# Editing a minibinder against a single-strand DNA-binding protein

The target is the single-strand DNA-binding protein from Herbiconiux.

Target sequence: MSTRTITGNLPADPEQITVGSIQITKFRVIENTGDYWRGEWVAHDTPTTHFVEARFELGQNALGSLNKGDAVIVIGAEHTKSWGDDTNRQYGRVLQAHHIGLDLARAKSGTTITTPN

Starting binder sequence: SSQARDQLYILFDEIEEIAQKKYDKAMKKLRKAGNKKAAKRLKKAYERYQEALFALVQALLQALRAAQ

The two are predicted to dock like this:
Amino acid sequence: MSTRTITGNLPADPEQITVGSIQITKFRVIENTGDYWRGEWVAHDTPTTHFVEARFELGQNALGSLNKGDAVIVIGAEHTKSWGDDTNRQYGRVLQAHHIGLDLARAKSGTTITTPN
Amino acid sequence: SSQARDQLYILFDEIEEIAQKKYDKAMKKLRKAGNKKAAKRLKKAYERYQEALFALVQALLQALRAAQ
């Protein structure tokens, strides 16, 4: 288990899944990455996709508050999950959200860009 | 408080990870032994445990919020 902070945009609305009586809100966050080259930003070819799950009250708040296109900051614990049967087992990285916020650095009006540090 | 909430999320994640590892190990052993009946019973018991744990954490988070 490793703690992560990620930023990015939702490519689609959050969805709720139900496993037994447990409700989980799922959404993706697309993080564009790149490097500076000769003073210009050069984006990497493939953006990083984060698979986020949110549970409990946080999950319900995310489901009701987040929309496709929203810019977010997510803090959580990253885990490897597996599914399927023993002969066709699949694996993936999932960020279990502890905090979800709108990223004001990408807001449409009055945005103040706050640098880390 | 925010600290108590954050610690509860961390604790839940740790408990869930430990429980999942122990469950997977026990299930693998039962399947190797061909004990399908015990494997089915363990799966059902684990599902009940997961639902109870989820409900407990949800209630604790609710109580922490109400105390603010």

All structures and binding outcomes here come from computation, not measurement.

Design 1. When Arg31→Val and Leu61→Tyr are introduced into the parent sequence (the best binder so far, here the starting one), predicted binding declines sharply. Arg31, in the binder's first helix, forms a salt bridge with target Asp86, while Leu61, in the second, rests against target Phe56. Valine cannot pair with a charge, and tyrosine may crowd Phe56. No reliable complex emerges, so these explanations remain inferences.

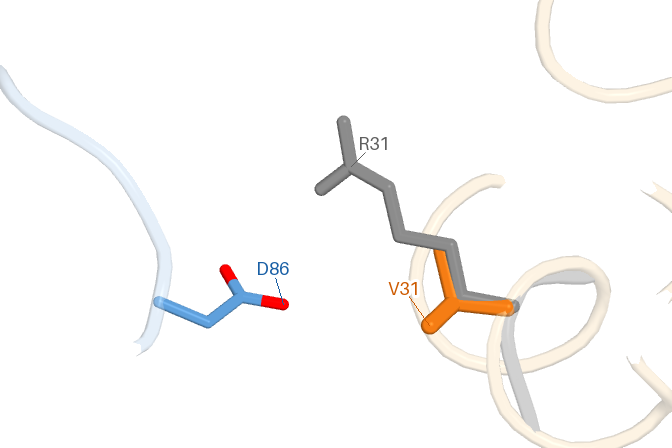
Arg31→Val near target Asp86, overlaid on the parent's pose, with the old side chain gray, the new one orange and the target blue. Dashes in these pictures mark polar contacts in a single prediction; the discussion ignores those that don't recur across predictions.

Design 2. As long as Ile10→Met and Phe54→Leu are included, the binder is expected to underperform the parent sequence. Position 10, in the first helix, only grazes the target either way. Leu54, in the second, keeps the phenylalanine's contacts with target Ile22, Arg55 and Phe56 and adds Val19, but binder Glu51 loses its hydrogen bond to the backbone of target Ser21. A broad ring may fill this site better.

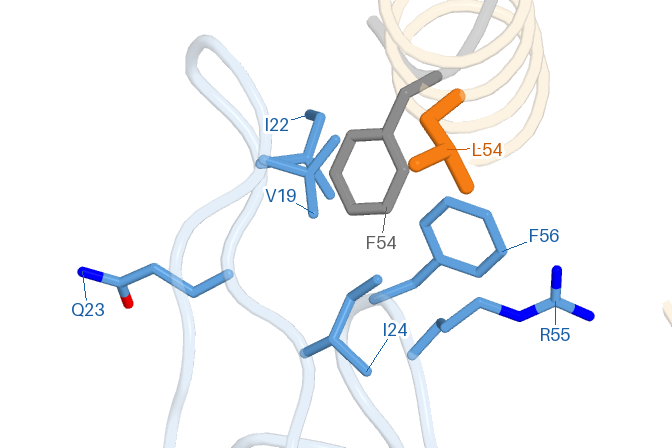
Phe54→Leu among target Val19, Ile22, Arg55 and Phe56.

Design 3. It would seem that Glu51→Asp, Val57→Glu and Leu61→Glu leave predicted affinity far lower. The model cannot place this binder with confidence. In the parent, binder Val57 and Leu61 cover target Phe56, and burying carboxylates against that ring would probably be costly. The shorter Asp51 may also fall short of target Ser21.

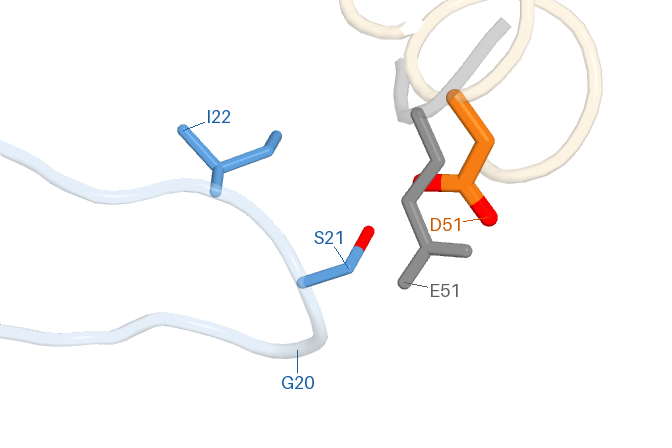
Glu51→Asp near target Ser21 and Ile22, overlaid on the parent's pose.

Design 4. Glu51→Arg, Phe54→Met and Val57→Ser together seem to diminish modelled affinity greatly. The binding geometry is uncertain, but all three alter the second helix's contact face. Arginine cannot accept a hydrogen bond from target Ser21 as glutamate can, while methionine and serine offer target Phe56 less nonpolar surface than the residues they replace.

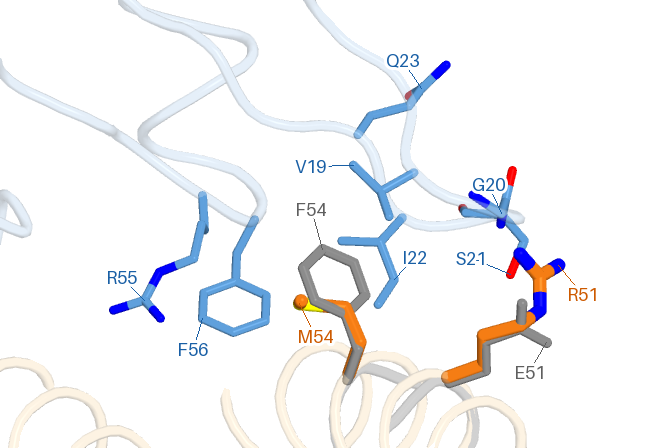
Phe54→Met and Glu51→Arg near target Ser21, Ile22 and Phe56, overlaid on the parent's pose.

Design 5. With Glu51→Gln, Phe54→Leu and Leu61→Ala in place, predicted binding falls steeply. No dependable pose results. Glutamine could in principle keep the hydrogen bond to target Ser21, but the other edits both shrink side chains bordering target Phe56, plausibly leaving it poorly covered.

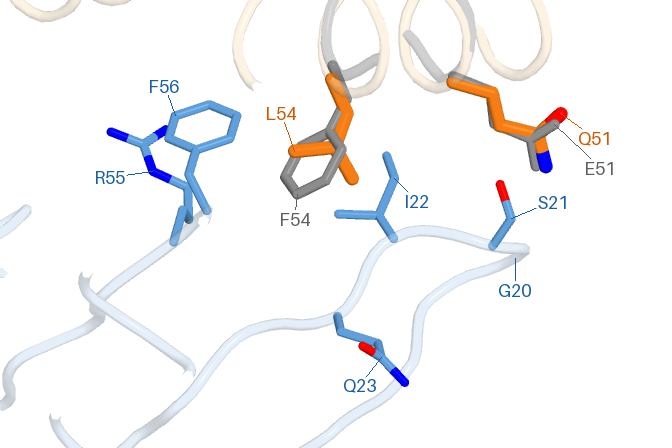
Phe54→Leu and Glu51→Gln near target Ser21, Ile22 and Phe56, overlaid on the parent's pose.

Design 6. Affinity following Tyr9→Asn and Gln58→Asn, with the parent sequence as reference, is predicted to decrease markedly. Tyr9, in the binder's first helix, lies against target Phe56 and His98, whereas Gln58, in the second, only brushes Phe56. A small polar residue at position 9 is the likelier problem, though the new complex is too uncertain to confirm it.

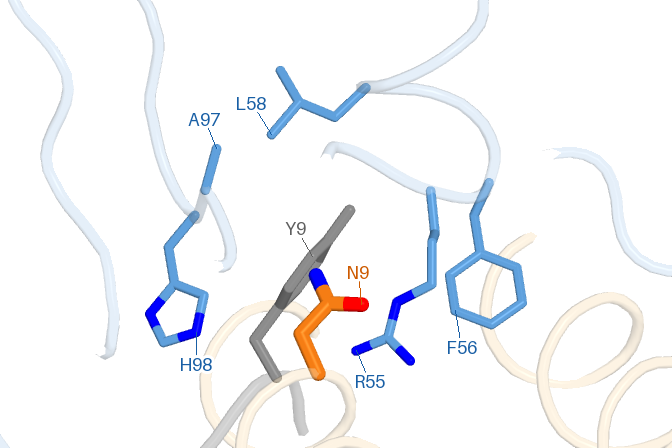
Tyr9→Asn beside target Phe56 and His98.

Design 7. When Ile10→Val and Phe54→Val are introduced, computed binding declines. Binder Ile10 has only a marginal contact with target His98 to lose, but Phe54 spans target Ile22, Arg55 and Phe56. Valine is probably too short for that role and is less suited to a helix, although no trustworthy pose is available to check.

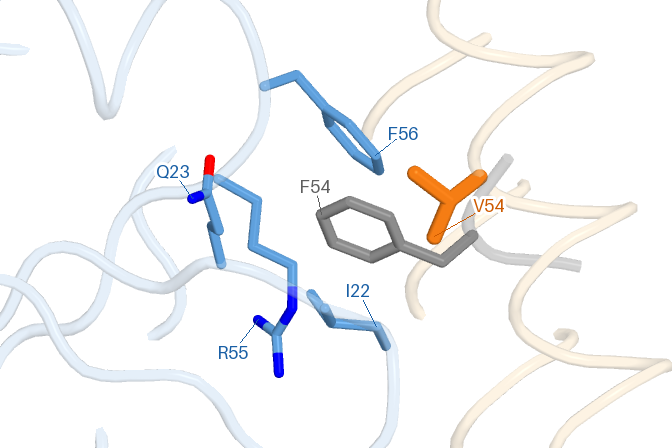
Phe54→Val beside target Ile22, Arg55 and Phe56.

Design 8. Provided it carries Asp6→Gln and Val57→Ile, the binder should trail the parent sequence in predicted binding. Asp6, early in the first helix, hydrogen-bonds to target His99, and a longer, neutral side chain may miss that partner. Isoleucine may fit less neatly against target Phe56. The binder's placement is unresolved, leaving both ideas open.

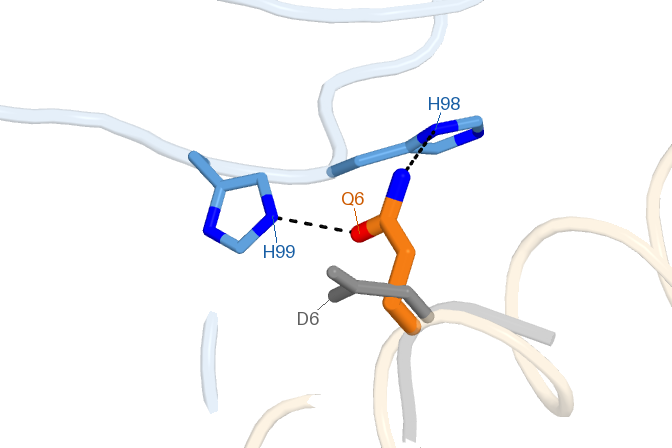
Asp6→Gln beside target His98 and His99.

Design 9. Tyr9→Trp, Glu17→Lys and Arg65→Gln would seem to leave computed affinity much lower. No convincing complex forms in the model. Tryptophan may be too bulky beside target Phe56 and His98, lysine reverses a charge next to target Met1, and glutamine gives up the salt bridge from the end of the second helix to target Glu57.

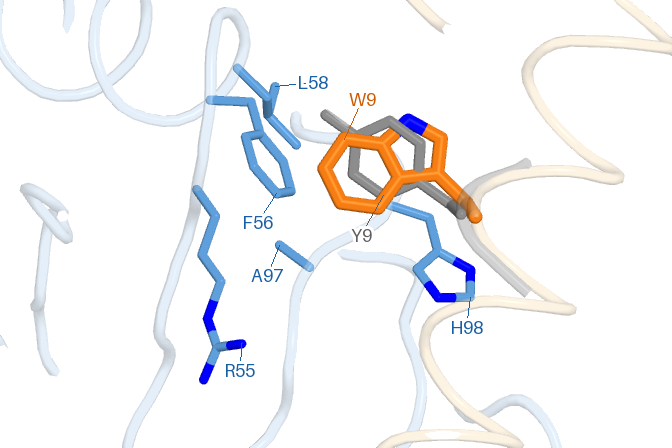
Tyr9→Trp beside target Phe56 and His98.

Design 10. Ile10→Asn, Asp13→Asn and Glu51→Ser appear to reduce predicted affinity severely. Asp13, midway along the binder's first helix, touches target Met1 and Ala77, hydrogen-bonds to His98 and pairs with Arg55. Asparagine keeps its shape without its charge. The other edits remove nonpolar surface near target His98 and shorten the reach toward Ser21. With no credible pose, the loss cannot be assigned to one edit.

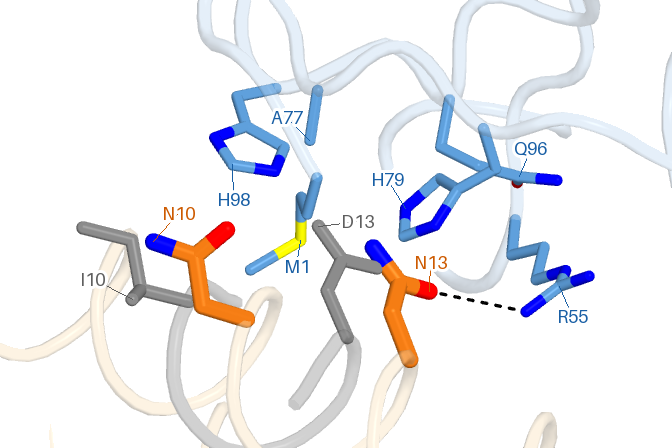
Asp13→Asn and Ile10→Asn near target Met1, Arg55, Ala77 and His98.

Design 11. With Tyr9→Leu and Glu51→Ile in place, predicted binding rises. Leu9 still meets target Phe56 and His98, while binder Asp6 and Gln58 settle against target His99 and Phe56, respectively. Compact, nonpolar leucine may let the surfaces fit more closely. Ile51 gives up the hydrogen bond to target Ser21 and makes only glancing contact, and binder Arg31 loses its salt bridge to target Asp86. Both edits pass into the new parent sequence.

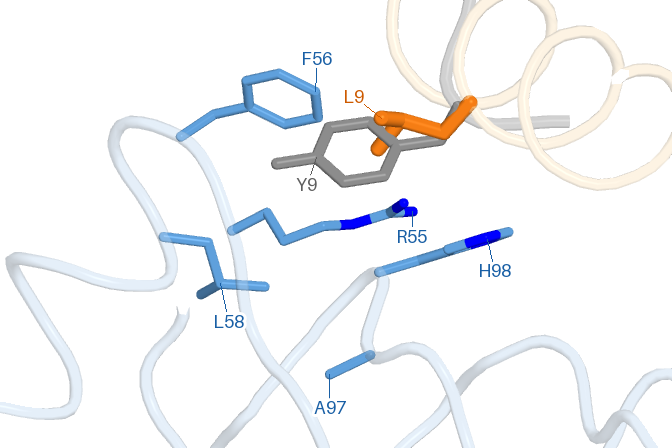
Tyr9→Leu beside target Phe56 and His98.

Design 12. Following Arg5→Gln and Asp13→Tyr, modelled affinity decreases greatly relative to the new parent sequence. Arg5, near the start of the binder's first helix, hydrogen-bonds to the backbone of target His98, which glutamine may not reach. Tyrosine puts a large ring where Asp13 fits among target Arg55, Ala77 and His98. The resulting pose is too doubtful to interpret.

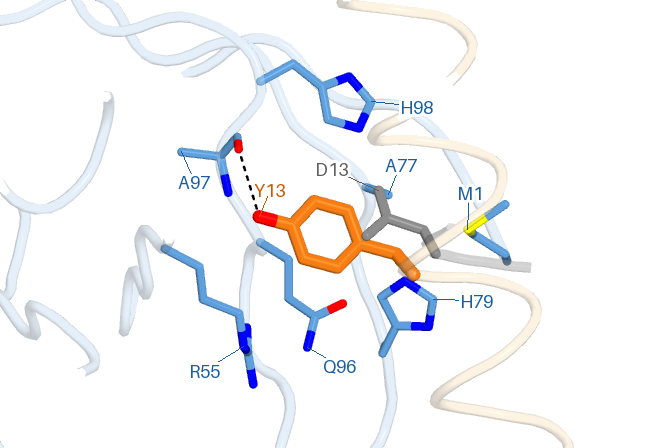
Asp13→Tyr near target Arg55, Ala77 and His98.

Design 13. When Arg5→Tyr, Ile51→Glu and Arg65→Lys are introduced, predicted binding improves. Tyr5 preserves the hydrogen bond to the backbone of target His98 and also lays its ring against His98 and His99. The restored Glu51 hydrogen-bonds to both the backbone and side chain of target Ser21 and rests on Ile22. Lys65 retains the salt bridge to target Glu57, with less packing. The new contacts at positions 5 and 51 plausibly explain the gain, and all three edits are carried forward.

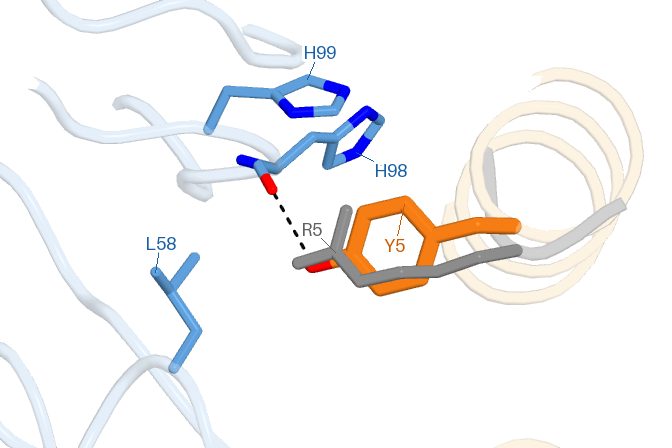
Arg5→Tyr beside target His98 and His99.

Design 14. As long as it includes Glu17→Asp and Phe54→Leu, the binder is predicted to bind less well than the parent sequence. Glu17 lies against target Met1 and hydrogen-bonds to its backbone, whereas the shorter aspartate scarcely reaches it. Leu54 keeps the phenylalanine's partners, but binder Leu9 loses contact with target Phe56. As in design 2, leucine here accompanies a disturbance elsewhere in the interface.

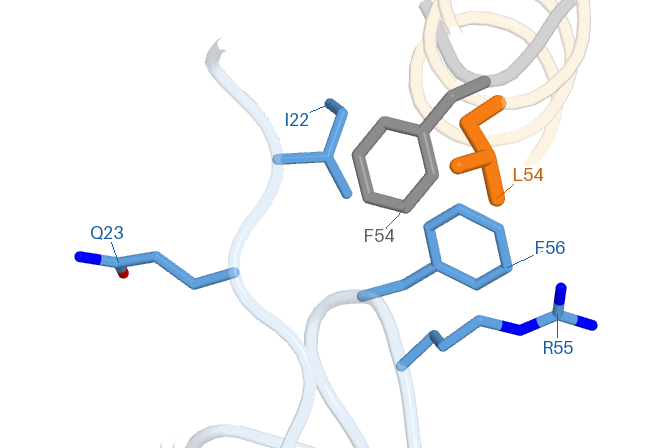
Phe54→Leu beside target Ile22, Arg55 and Phe56.

Design 15. It would seem that Tyr5→Lys and Phe12→Leu leave modelled affinity far lower. Lys5 finds no stable partner, forfeiting the tyrosine's hydrogen bond and packing at target His98 and His99. Phe12, in the first helix, covers both target Arg55 and Phe56, but leucine reaches only Phe56. A flat ring probably suits arginine's planar side chain better. Binder Glu51 also loses its bond to the side chain of target Ser21.

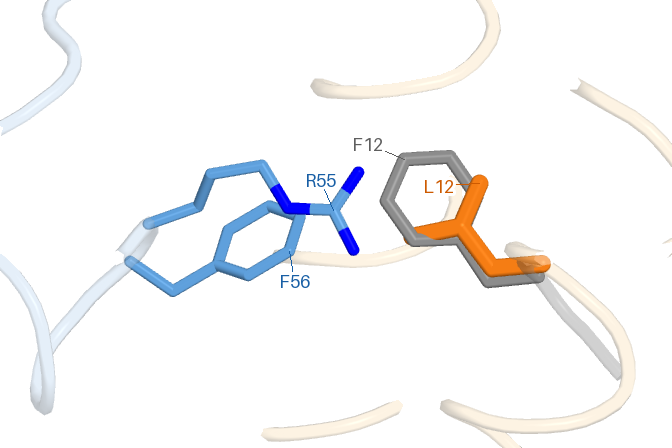
Phe12→Leu beside target Arg55 and Phe56.

Design 16. Tyr5→Trp, Phe12→Tyr and Asp13→Gly seem to diminish predicted affinity. Tyr12 preserves the contacts with target Arg55 and Phe56, but Trp5 only skims target His98 and makes no hydrogen bond. Gly13 loses all the aspartate's interactions and may loosen the helix. New contacts elsewhere, including a hydrogen bond from binder Glu16 to target Gln96, apparently do not compensate.

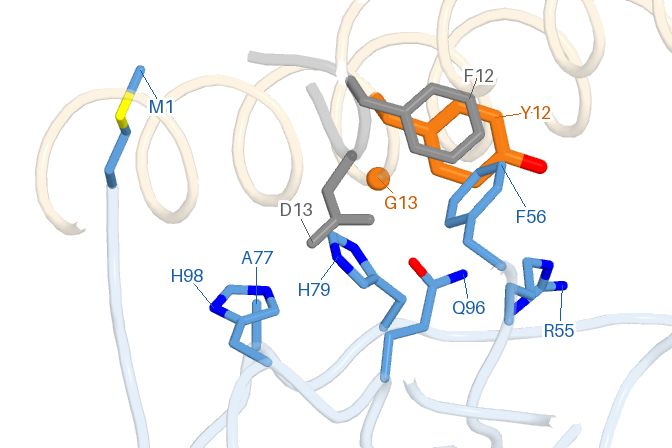
Asp13→Gly and Phe12→Tyr near target Arg55, Phe56, Ala77 and His98.

Design 17. With Asp13→Asn and Glu47→Leu in place, computed binding rises. Asn13 gives up the salt bridge to target Arg55 but still touches Met1 and Ala77 and hydrogen-bonds to His98. In the second helix, Glu47 has no lasting contact, whereas Leu47 packs against target Val19 and Gly20. This added nonpolar contact may drive the gain, though neither edit is tested alone. Asn13, also present in design 10, is evidently tolerated in this setting. Both edits join the parent sequence.

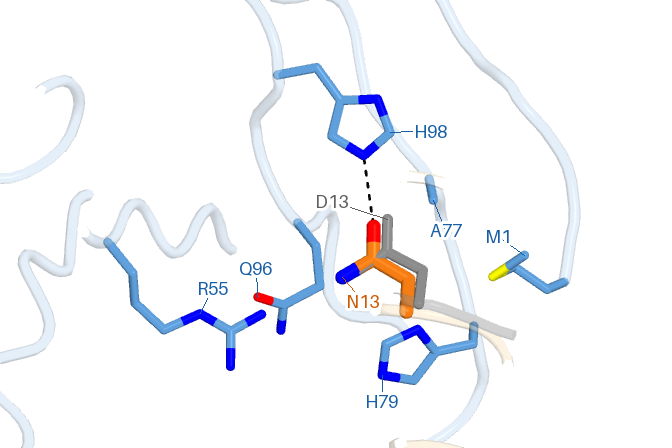
Asp13→Asn among target Met1, Arg55, Ala77 and His98.

Design 18. After Gln50→Lys, Val57→Thr and Gln58→Glu, affinity is predicted to drop far below that of the parent sequence. Binder Gln50 only grazes target Ile22, but Val57 and Gln58 both press against target Phe56. Placing a hydroxyl and a negative charge beside that ring is probably unfavorable, though the model settles on no clear pose.

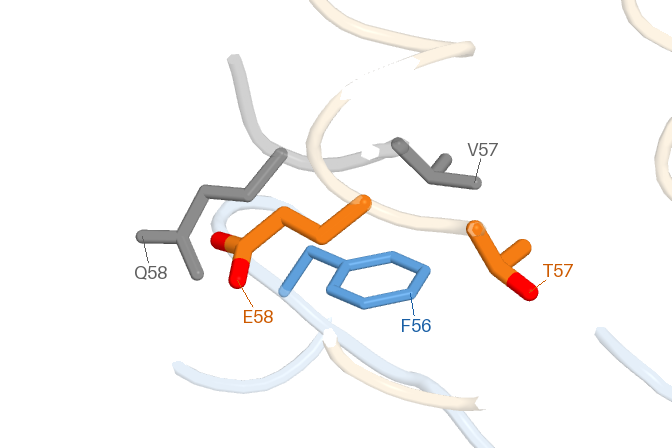
Gln58→Glu and Val57→Thr beside target Phe56.

Design 19. When Ile10→Thr and Asn13→Tyr are introduced, modelled binding declines. Position 10 remains at the fringe of the interface. Tyr13 hydrogen-bonds to target Arg55 and lies against Arg55 and Gln96, but abandons Met1, Ala77 and the hydrogen bond to His98. Together with design 12, this suggests that the site prefers a short polar side chain. The parent sequence is retained.

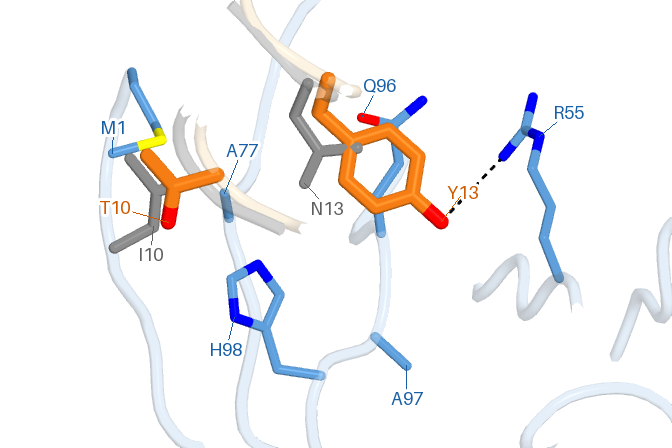
Asn13→Tyr and Ile10→Thr near target Met1, Arg55, Ala77, Gln96 and His98.

Design 17 is the best overall, with a confidently modelled interface and much stronger predicted binding than the starting binder. It carries Arg5→Tyr, Tyr9→Leu, Asp13→Asn, Glu47→Leu and Arg65→Lys, with position 51 back at glutamate.

Final binder sequence: SSQAYDQLLILFNEIEEIAQKKYDKAMKKLRKAGNKKAAKRLKKAYLRYQEALFALVQALLQALKAAQ

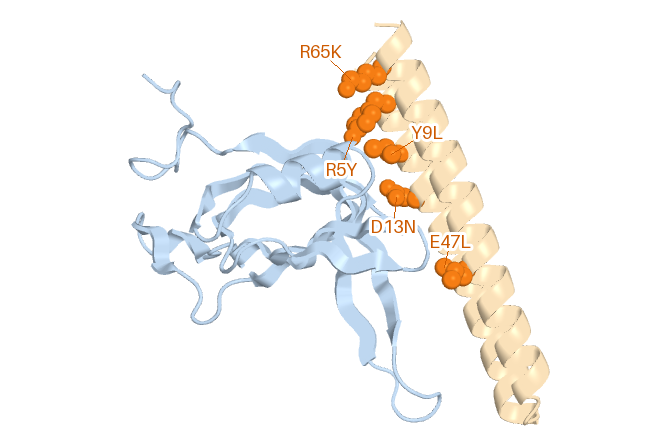
The final complex, with the target pale blue, the binder pale orange and the side chains that differ from the start as orange spheres.

The predictions favor a binder that surrounds target Phe56 with mostly nonpolar side chains from both helices: Leu9, Phe12, Phe54, Val57 and Leu61, joined by neutral Gln58. Rings appear best at binder positions 12 and 54, where they also cover target Arg55. Leucine at binder position 47 extends this surface to target Val19 and Gly20.

Around that center, the models favor polar groups of suitable reach. Binder Tyr5 and Asp6 engage target His98 and His99, and a short polar residue at position 13 bonds to His98. Binder Glu16 pairs with target Arg55, Glu51 bonds to target Ser21, and a positive residue at position 65 meets target Glu57. The salt bridges from binder positions 13 and 31 appear dispensable.

The predictions disfavor new charges or small polar groups against target Phe56, smaller replacements for the binder's Phe12 and Phe54, tryptophan at positions 5 and 9, and glycine or tyrosine at position 13. Because every design combines edits, these preferences are inferred from the series as a whole.